Antibody Fv variants against an excisionase family DNA binding domain

The target was an excisionase family DNA binding domain from Bacillota.

Target sequence: MDDEILTVAQAAAYLKVSDKTVLKWIKNDKLVASLVGRIYRIKLSDINDYLAANSNGKKGVKSK

Starting Fv, numbered sequentially along each chain: VH: QVQLVQSGAEVKKPGASVKVSCKASGYNFIHRSIHWVRQAPGQGLEWMGYIFPLVSLAKYNEKFKGKATMTSDTSASTAYMELSSLRSDDTAVYYCARALNQEHLYFGYWGQGTTVTVSS VL: DIVMTQSPSTLSASVGDRVTITCKASQSIESYLAWYQQKPGKAPKLLISDASSLQSGVPSRFSGSGSGTEFTLTISSLQPDDFATYFCQQYDDERLTFGQGTKLEIK

The two are predicted to dock like this:
């Protein structure tokens, strides 16, 4: 099944953060994205993985 | 199998508003943006913006901010574009369109167009 | 905004002719360029993506070339069905822009 692919603006809306925050995460290699032309493309699965990896709950993933 | 079916032609007076609909079928509506493209009589195509239904995000070409409002109704799989304070130079055919694939923004699927005529 | 300029604005040609339509971008768009055909009263039809990739069902007499700032659409032997208006579109930037169109008319 196709993964959803979001722009920075769409990812920011999904995450309820600013476009600048999403760009900061991409540029600091914290959020996986691809640059195609002048457009960052961000898989929804990678957004959700980022959220899971940075959760303060009982997730088993300790990425830092 | 992807289809975009638009509402019918409209004739309006200056100062009125119009709401054009674009009913989508053949794919998961909330997962893909619907773009709007304008074509004035005898003119080229102008990208107006899009609605992304998953998060109800609209993004506009600066030229159309304050003129156009793009929304969606997920339960009806329908995108809408409302034009306010109509002027004679808003007379055009308005298309909804969806990108062919998720990777690039070129349009493989188009509605049939909705002619909006603004005349006094 | 990336300005797309097509030439010529109108082209008169006969069935069997070879024609070339040019599209120039105001800055490099690499190969992120599409071509559309539009007939009167109809929505645009996608012909070519990635500057040169022919869409499924489009006749092989259509071809595209170019990269960077200059692109061409070529029809090698015009058919009656090819008389239409042609538009280029860049998708290098999400603020999408189209060329002003080239009307291809029967001579």
């Amino acid at each position: 099944m196709d993964d959803e692919i979001l722009t920075v603006a769409q990812a920011a809306a999904y995450l309820k953060v600013s476009d600048k925050t999403v760009l900061k995460w991409i540029k600091n290699d914290k959020l996986v994205a691809s640059l195609v032309g002048r457009i960052y493309r961000i898989k929804l699965s990678d957004i959700n993985d980022y959220l899971a990896a940075n959760s303060n709950g009982k997730k088993g993933v300790k990425s830092k | 199998q992807v289809q975009l079916v638009q509402s019918g032609a409209e004739v309006k007076k200056p100062g009125a508003s119009v709401k054009v609909s674009c009913k989508a079928s053949g794919y998961n509506f909330i997962h893909r943006s619907i773009h709007w493209v304008r074509q004035a009589p005898g003119q080229g195509l102008e990208w107006m913006g899009y609605i992304f239904p998953l998060v109800s995000l609209a993004k506009y070409n600066e030229k159309f901010k304050g003129k156009a409002t793009m929304t969606s109704d997920t339960s009806a799989s329908t995108a809408y574009m409302e034009l306010s304070s109509l002027r004679s130079d808003d007379t055009a055919v308005y298309y909804c369109a969806r990108a062919l694939n998720q990777e690039h923004l070129y349009f493989g699927y188009w509605g049939q167009g909705t002619t909006v005529t603004v005349s006094s | 905004d990336i300005v797309m300029t097509q030439s010529p604005s109108t082209l008169s040609a006969s069935v069997g002719d070879r024609v070339t339509i040019t599209c120039k971008a105001s800055q490099s768009i690499e190969s992120y360029l599409a071509w559309y055909q539009q007939k009167p009263g109809k929505a645009p039809k996608l012909l070519i993506s990635d500057a040169s990739s022919l869409q499924s069902g489009v006749p092989s007499r259509f071809s595209g070339s170019g990269s960077g700032t200059e692109f061409t659409l070529t029809i090698s032997s015009l058919q009656p069905d090819d008389f239409a208006t042609y538009f280029c579109q860049q998708y290098d930037d999400e603020r999408l822009t189209f060329g002003q169109g080239t009307k291809l008319e029967i001579k």

All structures and binding changes here were computed, and none was checked by measurement.

Round 1 was VH Tyr50→Ser + VH Gln102→Ser, and in silico, affinity declined relative to the starting design, which remained the reference. VH Tyr50 in CDR-H2 had only grazed target Thr7, Ala9 and Gln10, while VH Gln102 in CDR-H3 had rested against target Ile5 and hydrogen bonded to its backbone. The variant could not be placed reliably, so its contacts were unknown. Serine may have been too short at either site, but the two effects could not be separated.

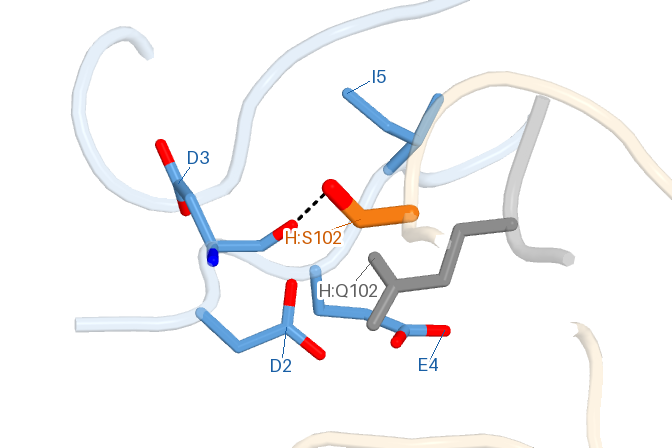
VH Gln102→Ser beside target Asp2, Asp3, Glu4 and Ile5, with the old side chain gray, the new one orange and target residues blue. Here and below, any dashes link polar atoms that lie close in one sampled model; some don't hold up in repeat predictions, and the text doesn't count them.

Round 2 tried VH His31→Asn, after which predicted affinity stayed put. In this CDR-H1 position, both side chains touched target Glu4 and hydrogen bonded to it, consistent with both being able to donate to a carboxylate. A new hydrogen bond from VH Tyr50 to target Gln10 brought no evident benefit, and the edit was not kept.

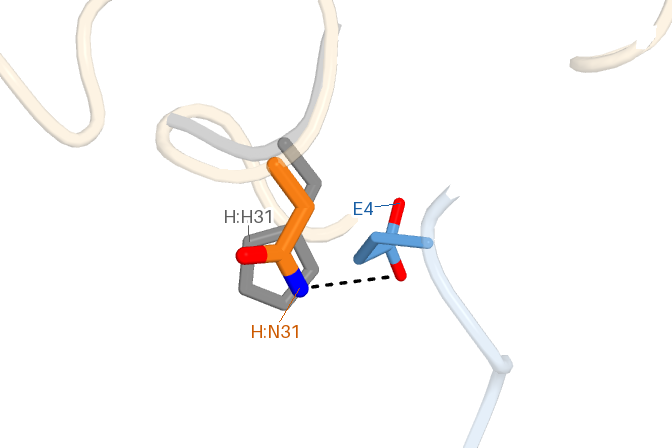
VH His31→Asn next to target Glu4.

Round 3, VH Leu57→Phe + VH Gln102→Glu, was predicted to disfavor complex formation and was dropped. VH Leu57 in CDR-H2 had lain across Ala9, Gln10 and Ala13 on a target helix. No dependable structure emerged for the variant. The ring may have crowded the helix, or the glutamate may have been repelled by the target's acidic Asp2, Asp3 and Glu4, but neither edit was tested alone.

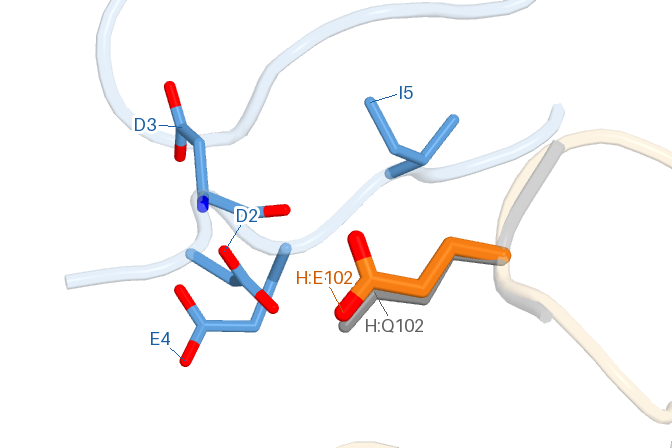
VH Gln102→Glu with target Asp2, Asp3, Glu4 and Ile5.

In round 4, the VH Val55→Ile variant was computed to bind less tightly than the reference. The CDR-H2 valine had sat against target Ala13 and Tyr14, whereas the isoleucine variant's position on the target was uncertain. The edit added just one carbon, which suggested a site sensitive to side chain shape. Valine stayed.

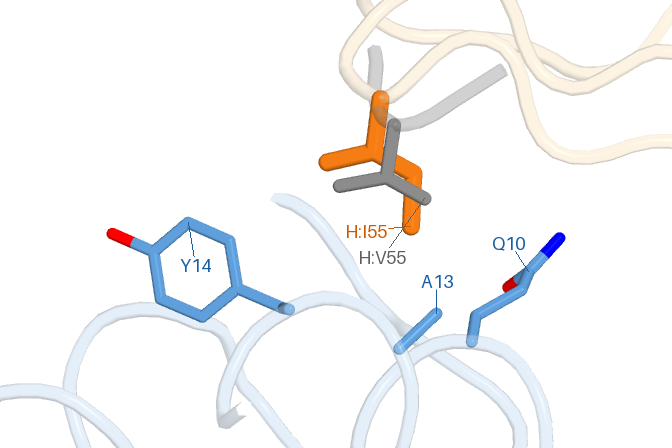
VH Val55→Ile near target Gln10, Ala13 and Tyr14.

With VL Ser28→Thr in round 5, the modelled hold on the target was essentially unchanged. This CDR-L1 residue hydrogen bonded to target Arg38 through its own backbone both before and after, which probably explained why an extra methyl group mattered little. The reference kept its serine.

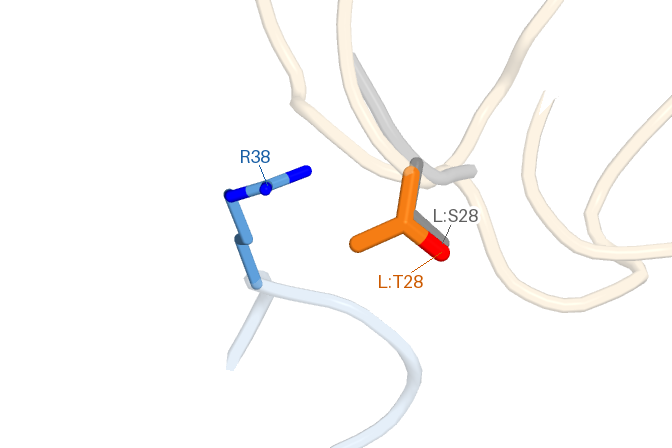
VL Ser28→Thr beside target Arg38.

For round 6, VL Asp92→Phe, the computed call was that binding went up. The CDR-L3 aspartate had contacted target Arg38, forming a salt bridge and a hydrogen bond between the two backbones. Phenylalanine kept the backbone bond and lay against target Gly37 as well as Arg38. Neighboring VL Asp93 took over the salt bridge, while VL Ser28 lost its bond to the arginine. A plausible reading was that a nonpolar side chain covered this target loop better, with the charge pairing supplied from next door. This variant became the reference.

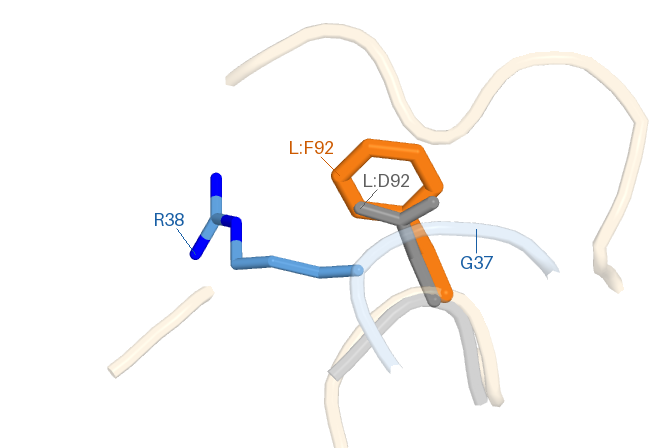
VL Asp92→Phe with target Gly37 and Arg38.

Round 7 was VL Phe92→Glu, and in silico, affinity fell far below that of the reference. Glutamate retained the backbone bond and formed a salt bridge with target Arg38, but gave up the contact with Gly37. VL Asp93 gained packing against the arginine, and VL Gln27 lost its hydrogen bond to it. An exposed salt bridge often barely repays the cost of stripping water from its charges, and here it apparently could not replace nonpolar coverage. Phenylalanine was retained.

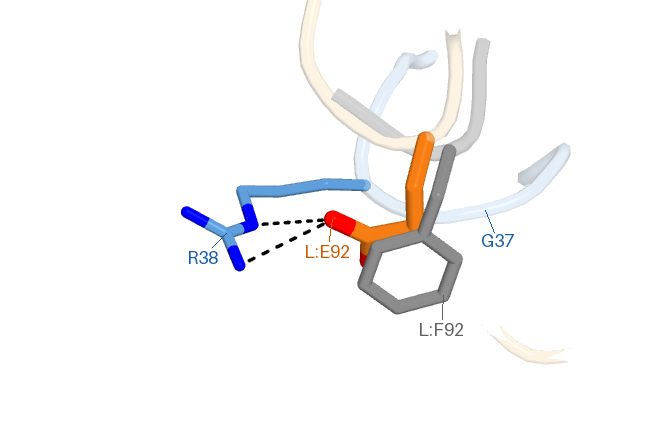
VL Phe92→Glu with target Gly37 and Arg38.

Round 8 tried VL Tyr32→Glu, after which predicted affinity decreased. The CDR-L1 tyrosine had covered target Val36 and Gly37 and hydrogen bonded to the Gly37 backbone. Glutamate merely brushed Val36, and added contact between VL Asp93 and target Arg38 did not compensate. A flexible, charged side chain seemed a poor substitute for a broad ring on this uncharged patch, and the edit was discarded.

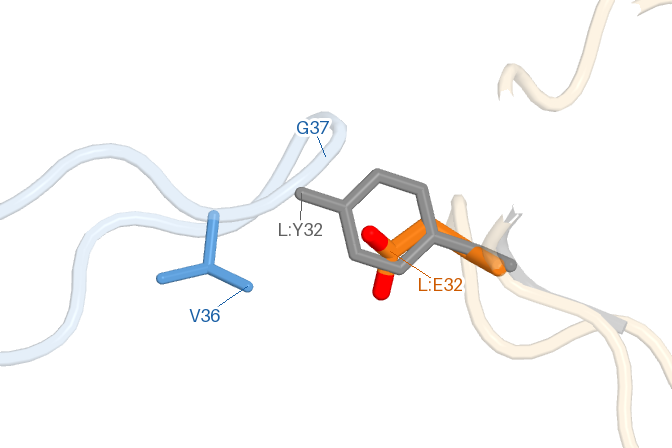
VL Tyr32→Glu near target Val36 and Gly37.

Round 9, VH Phe52→His + VH Leu57→Tyr, was expected to disfavor complex formation and was not carried forward. In CDR-H2, histidine kept the phenylalanine's contacts with target Leu6 and Gln10 and added packing and a hydrogen bond with Glu4. Tyrosine touched target Ala9, Gln10 and Ala13, just as leucine had. Elsewhere, VH Val55 reached target Gln10, and VH Glu103 came away from target Ile5. These contacts did not clearly explain the decline, though a more polar ring beside target Leu6 or extra bulk on the helix could have contributed.

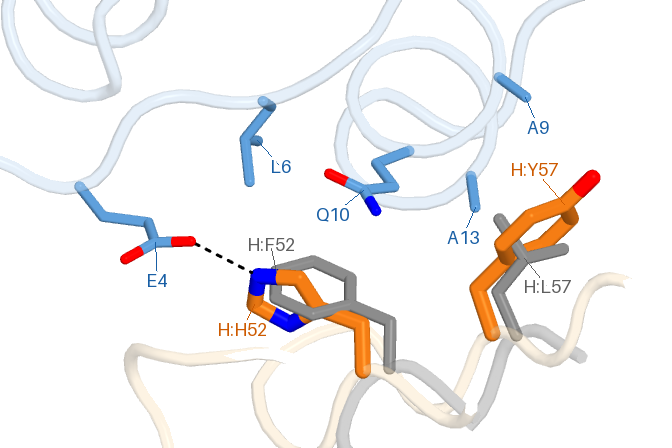
VH Phe52→His + VH Leu57→Tyr with target Glu4, Leu6, Ala9, Gln10 and Ala13.

In round 10, the VH His104→Phe variant was computed to bind about as tightly as the reference. The CDR-H3 histidine had hardly reached target Val36, whereas phenylalanine settled against it. That nonpolar contact looked sensible but was perhaps too peripheral to matter, and the reference stood.

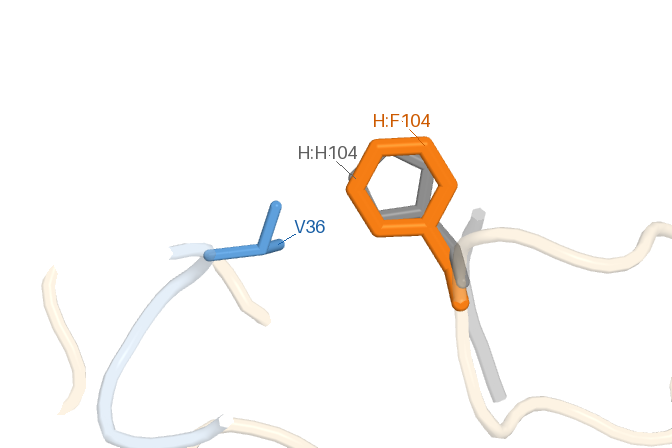
VH His104→Phe beside target Val36.

With VH Tyr50→Phe in round 11, the modelled hold on the target loosened greatly, and the edit was rejected. Tyrosine had only skimmed target Thr7 and Gln10, and the variant gave no trustworthy structure, so the contacts did not account for so large a loss. The edit removed only the hydroxyl, however, and VH Tyr50 had hydrogen bonded to target Gln10 in round 2. That group may have mattered more than the reference structure suggested.

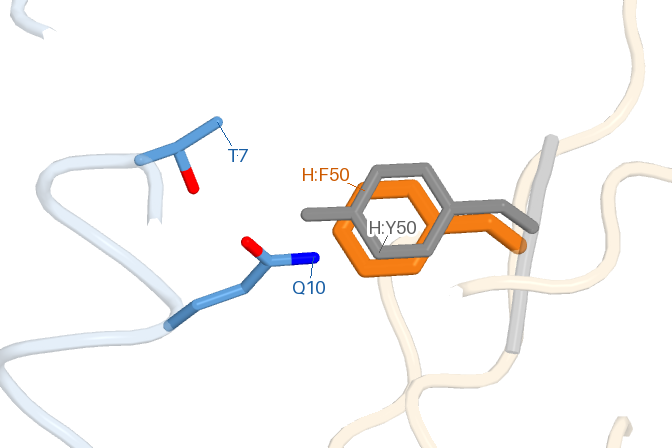
VH Tyr50→Phe near target Thr7 and Gln10.

For round 12, VH Phe52→Tyr + VL Phe92→Ile + VL Asp93→Thr, the computed call was that binding rose. VH Tyr52 kept the ring contacts with target Leu6 and Gln10. VL Ile92 preserved the coverage of target Gly37 and Arg38 and the backbone bond, so that role did not appear to require an aromatic ring. VL Thr93 leaned on the arginine in place of the salt bridge. VL Ser28 also regained its backbone bond to target Arg38, and VL Glu94 picked up contact with target Thr7. No single edit could be credited, and all three entered the reference.

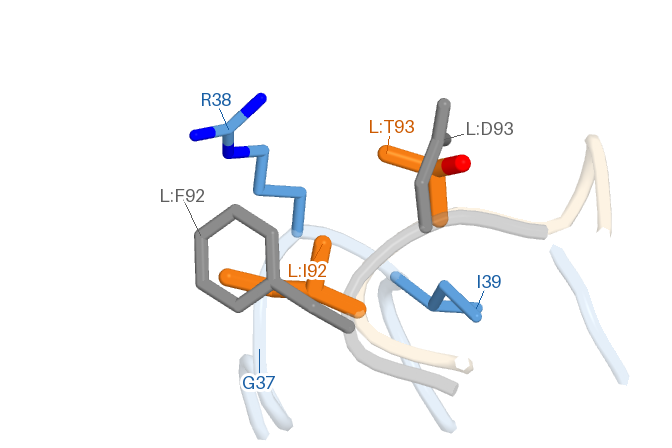
VL Phe92→Ile + VL Asp93→Thr with target Gly37, Arg38 and Ile39.

Round 13 was VH Val55→Leu + VH Leu57→Val + VL Ile92→Val, and in silico, affinity dropped relative to the reference. VH Leu55 kept target Tyr14 but traded Ala13 for Gln10. VH Val57 reached only target Ala13, losing Ala9 and Gln10. VL Val92 held on to target Gly37 and the backbone bond but no longer packed against Arg38. Although VH Tyr50 gained a hydrogen bond to target Thr7, VH Lys59 lost its packing with target Ala9, as did VH Gln102 with target Ile5. Thinner packing overall was a likely cause, and none of the edits was kept.

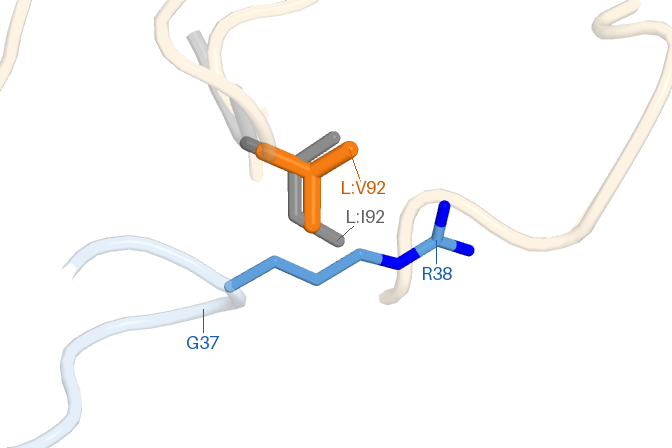
VL Ile92→Val with target Gly37 and Arg38.

Round 14 tried VH His31→Tyr + VL Thr93→Asp, after which predicted affinity increased. VH Tyr31 lay against target Glu4, as histidine had. VL Asp93 kept the threonine's contact with target Arg38 and restored the salt bridge, while VH Gln102 gained a hydrogen bond to target Glu4. The charge pair, the larger ring or both may have helped. The two edits were carried into the reference together.

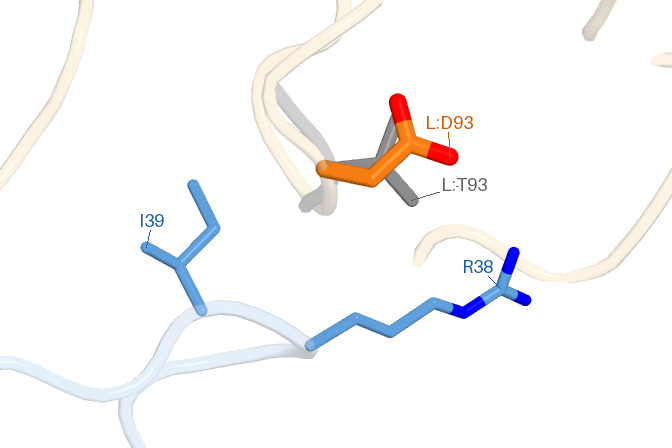
VL Thr93→Asp beside target Arg38 and Ile39.

Round 15, VH Tyr52→Phe, was predicted to leave complex formation about the same. Either ring rested on target Leu6 and Gln10, and a new hydrogen bond from VH Gln102 to the backbone of target Asp3 made no evident difference. The hydroxyl seemed dispensable here, hinting that the gain in round 12 owed more to the VL edits. Tyrosine stayed.

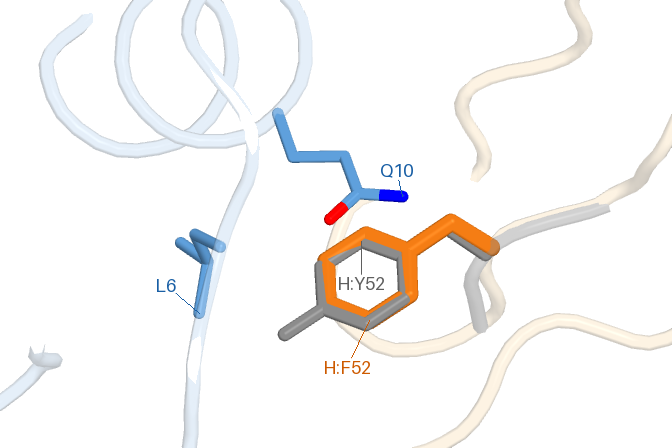
VH Tyr52→Phe near target Leu6 and Gln10.

The best design overall came from round 14 and was predicted to bind far better than the start. It carried VH His31→Tyr + VH Phe52→Tyr + VL Asp92→Ile, with VL Asp93 back at its starting identity.

Final Fv: VH: QVQLVQSGAEVKKPGASVKVSCKASGYNFIYRSIHWVRQAPGQGLEWMGYIYPLVSLAKYNEKFKGKATMTSDTSASTAYMELSSLRSDDTAVYYCARALNQEHLYFGYWGQGTTVTVSS VL: DIVMTQSPSTLSASVGDRVTITCKASQSIESYLAWYQQKPGKAPKLLISDASSLQSGVPSRFSGSGSGTEFTLTISSLQPDDFATYFCQQYIDERLTFGQGTKLEIK

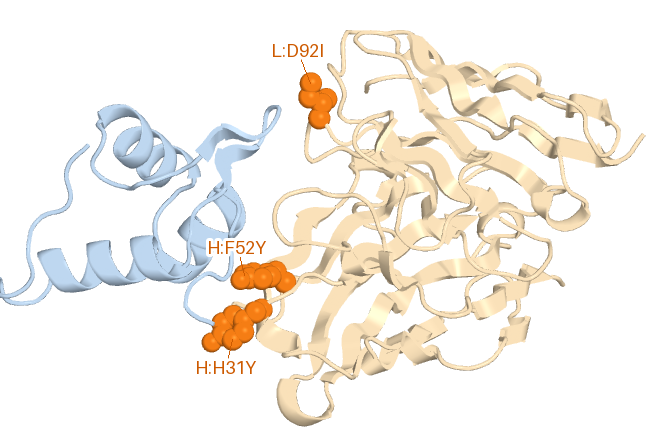
The whole final complex, with the target pale blue, the binder pale orange and side chains that differ from the start as orange spheres.

Around target Val36 to Ile39, the predictions favored nonpolar coverage with a negative charge alongside. That meant isoleucine or phenylalanine at VL position 92, covering target Gly37 and Arg38 while keeping the backbone hydrogen bond, and VL Tyr32 over target Val36 and Gly37. VL Asp93 supplied the salt bridge in the best design, although threonine was also workable there. VL Gln27 and Ser28 added hydrogen bonds to the arginine, and VL Glu94 contacted target Thr7 and Ile39.

Along target Leu6 to Tyr14, they favored VH Tyr50 with its hydroxyl, which joined VH Ser33 in bonding to target Gln10, and either tyrosine or phenylalanine at VH position 52. The aliphatic VH Leu54, Val55 and Leu57 lined the helix. Near the target's acidic N terminus, the best design placed VH Tyr31 against Glu4 and used the neutral VH Gln102 to hydrogen bond with target Glu4, Ile5 and Arg41.

The clearest things to avoid, by these predictions, were an acidic residue at VL position 92 or 32, loss of the VH Tyr50 hydroxyl, and a larger side chain at VH position 55. Replacing VH Leu57 or Gln102 also looked unfavorable, though that evidence came only from combined edits.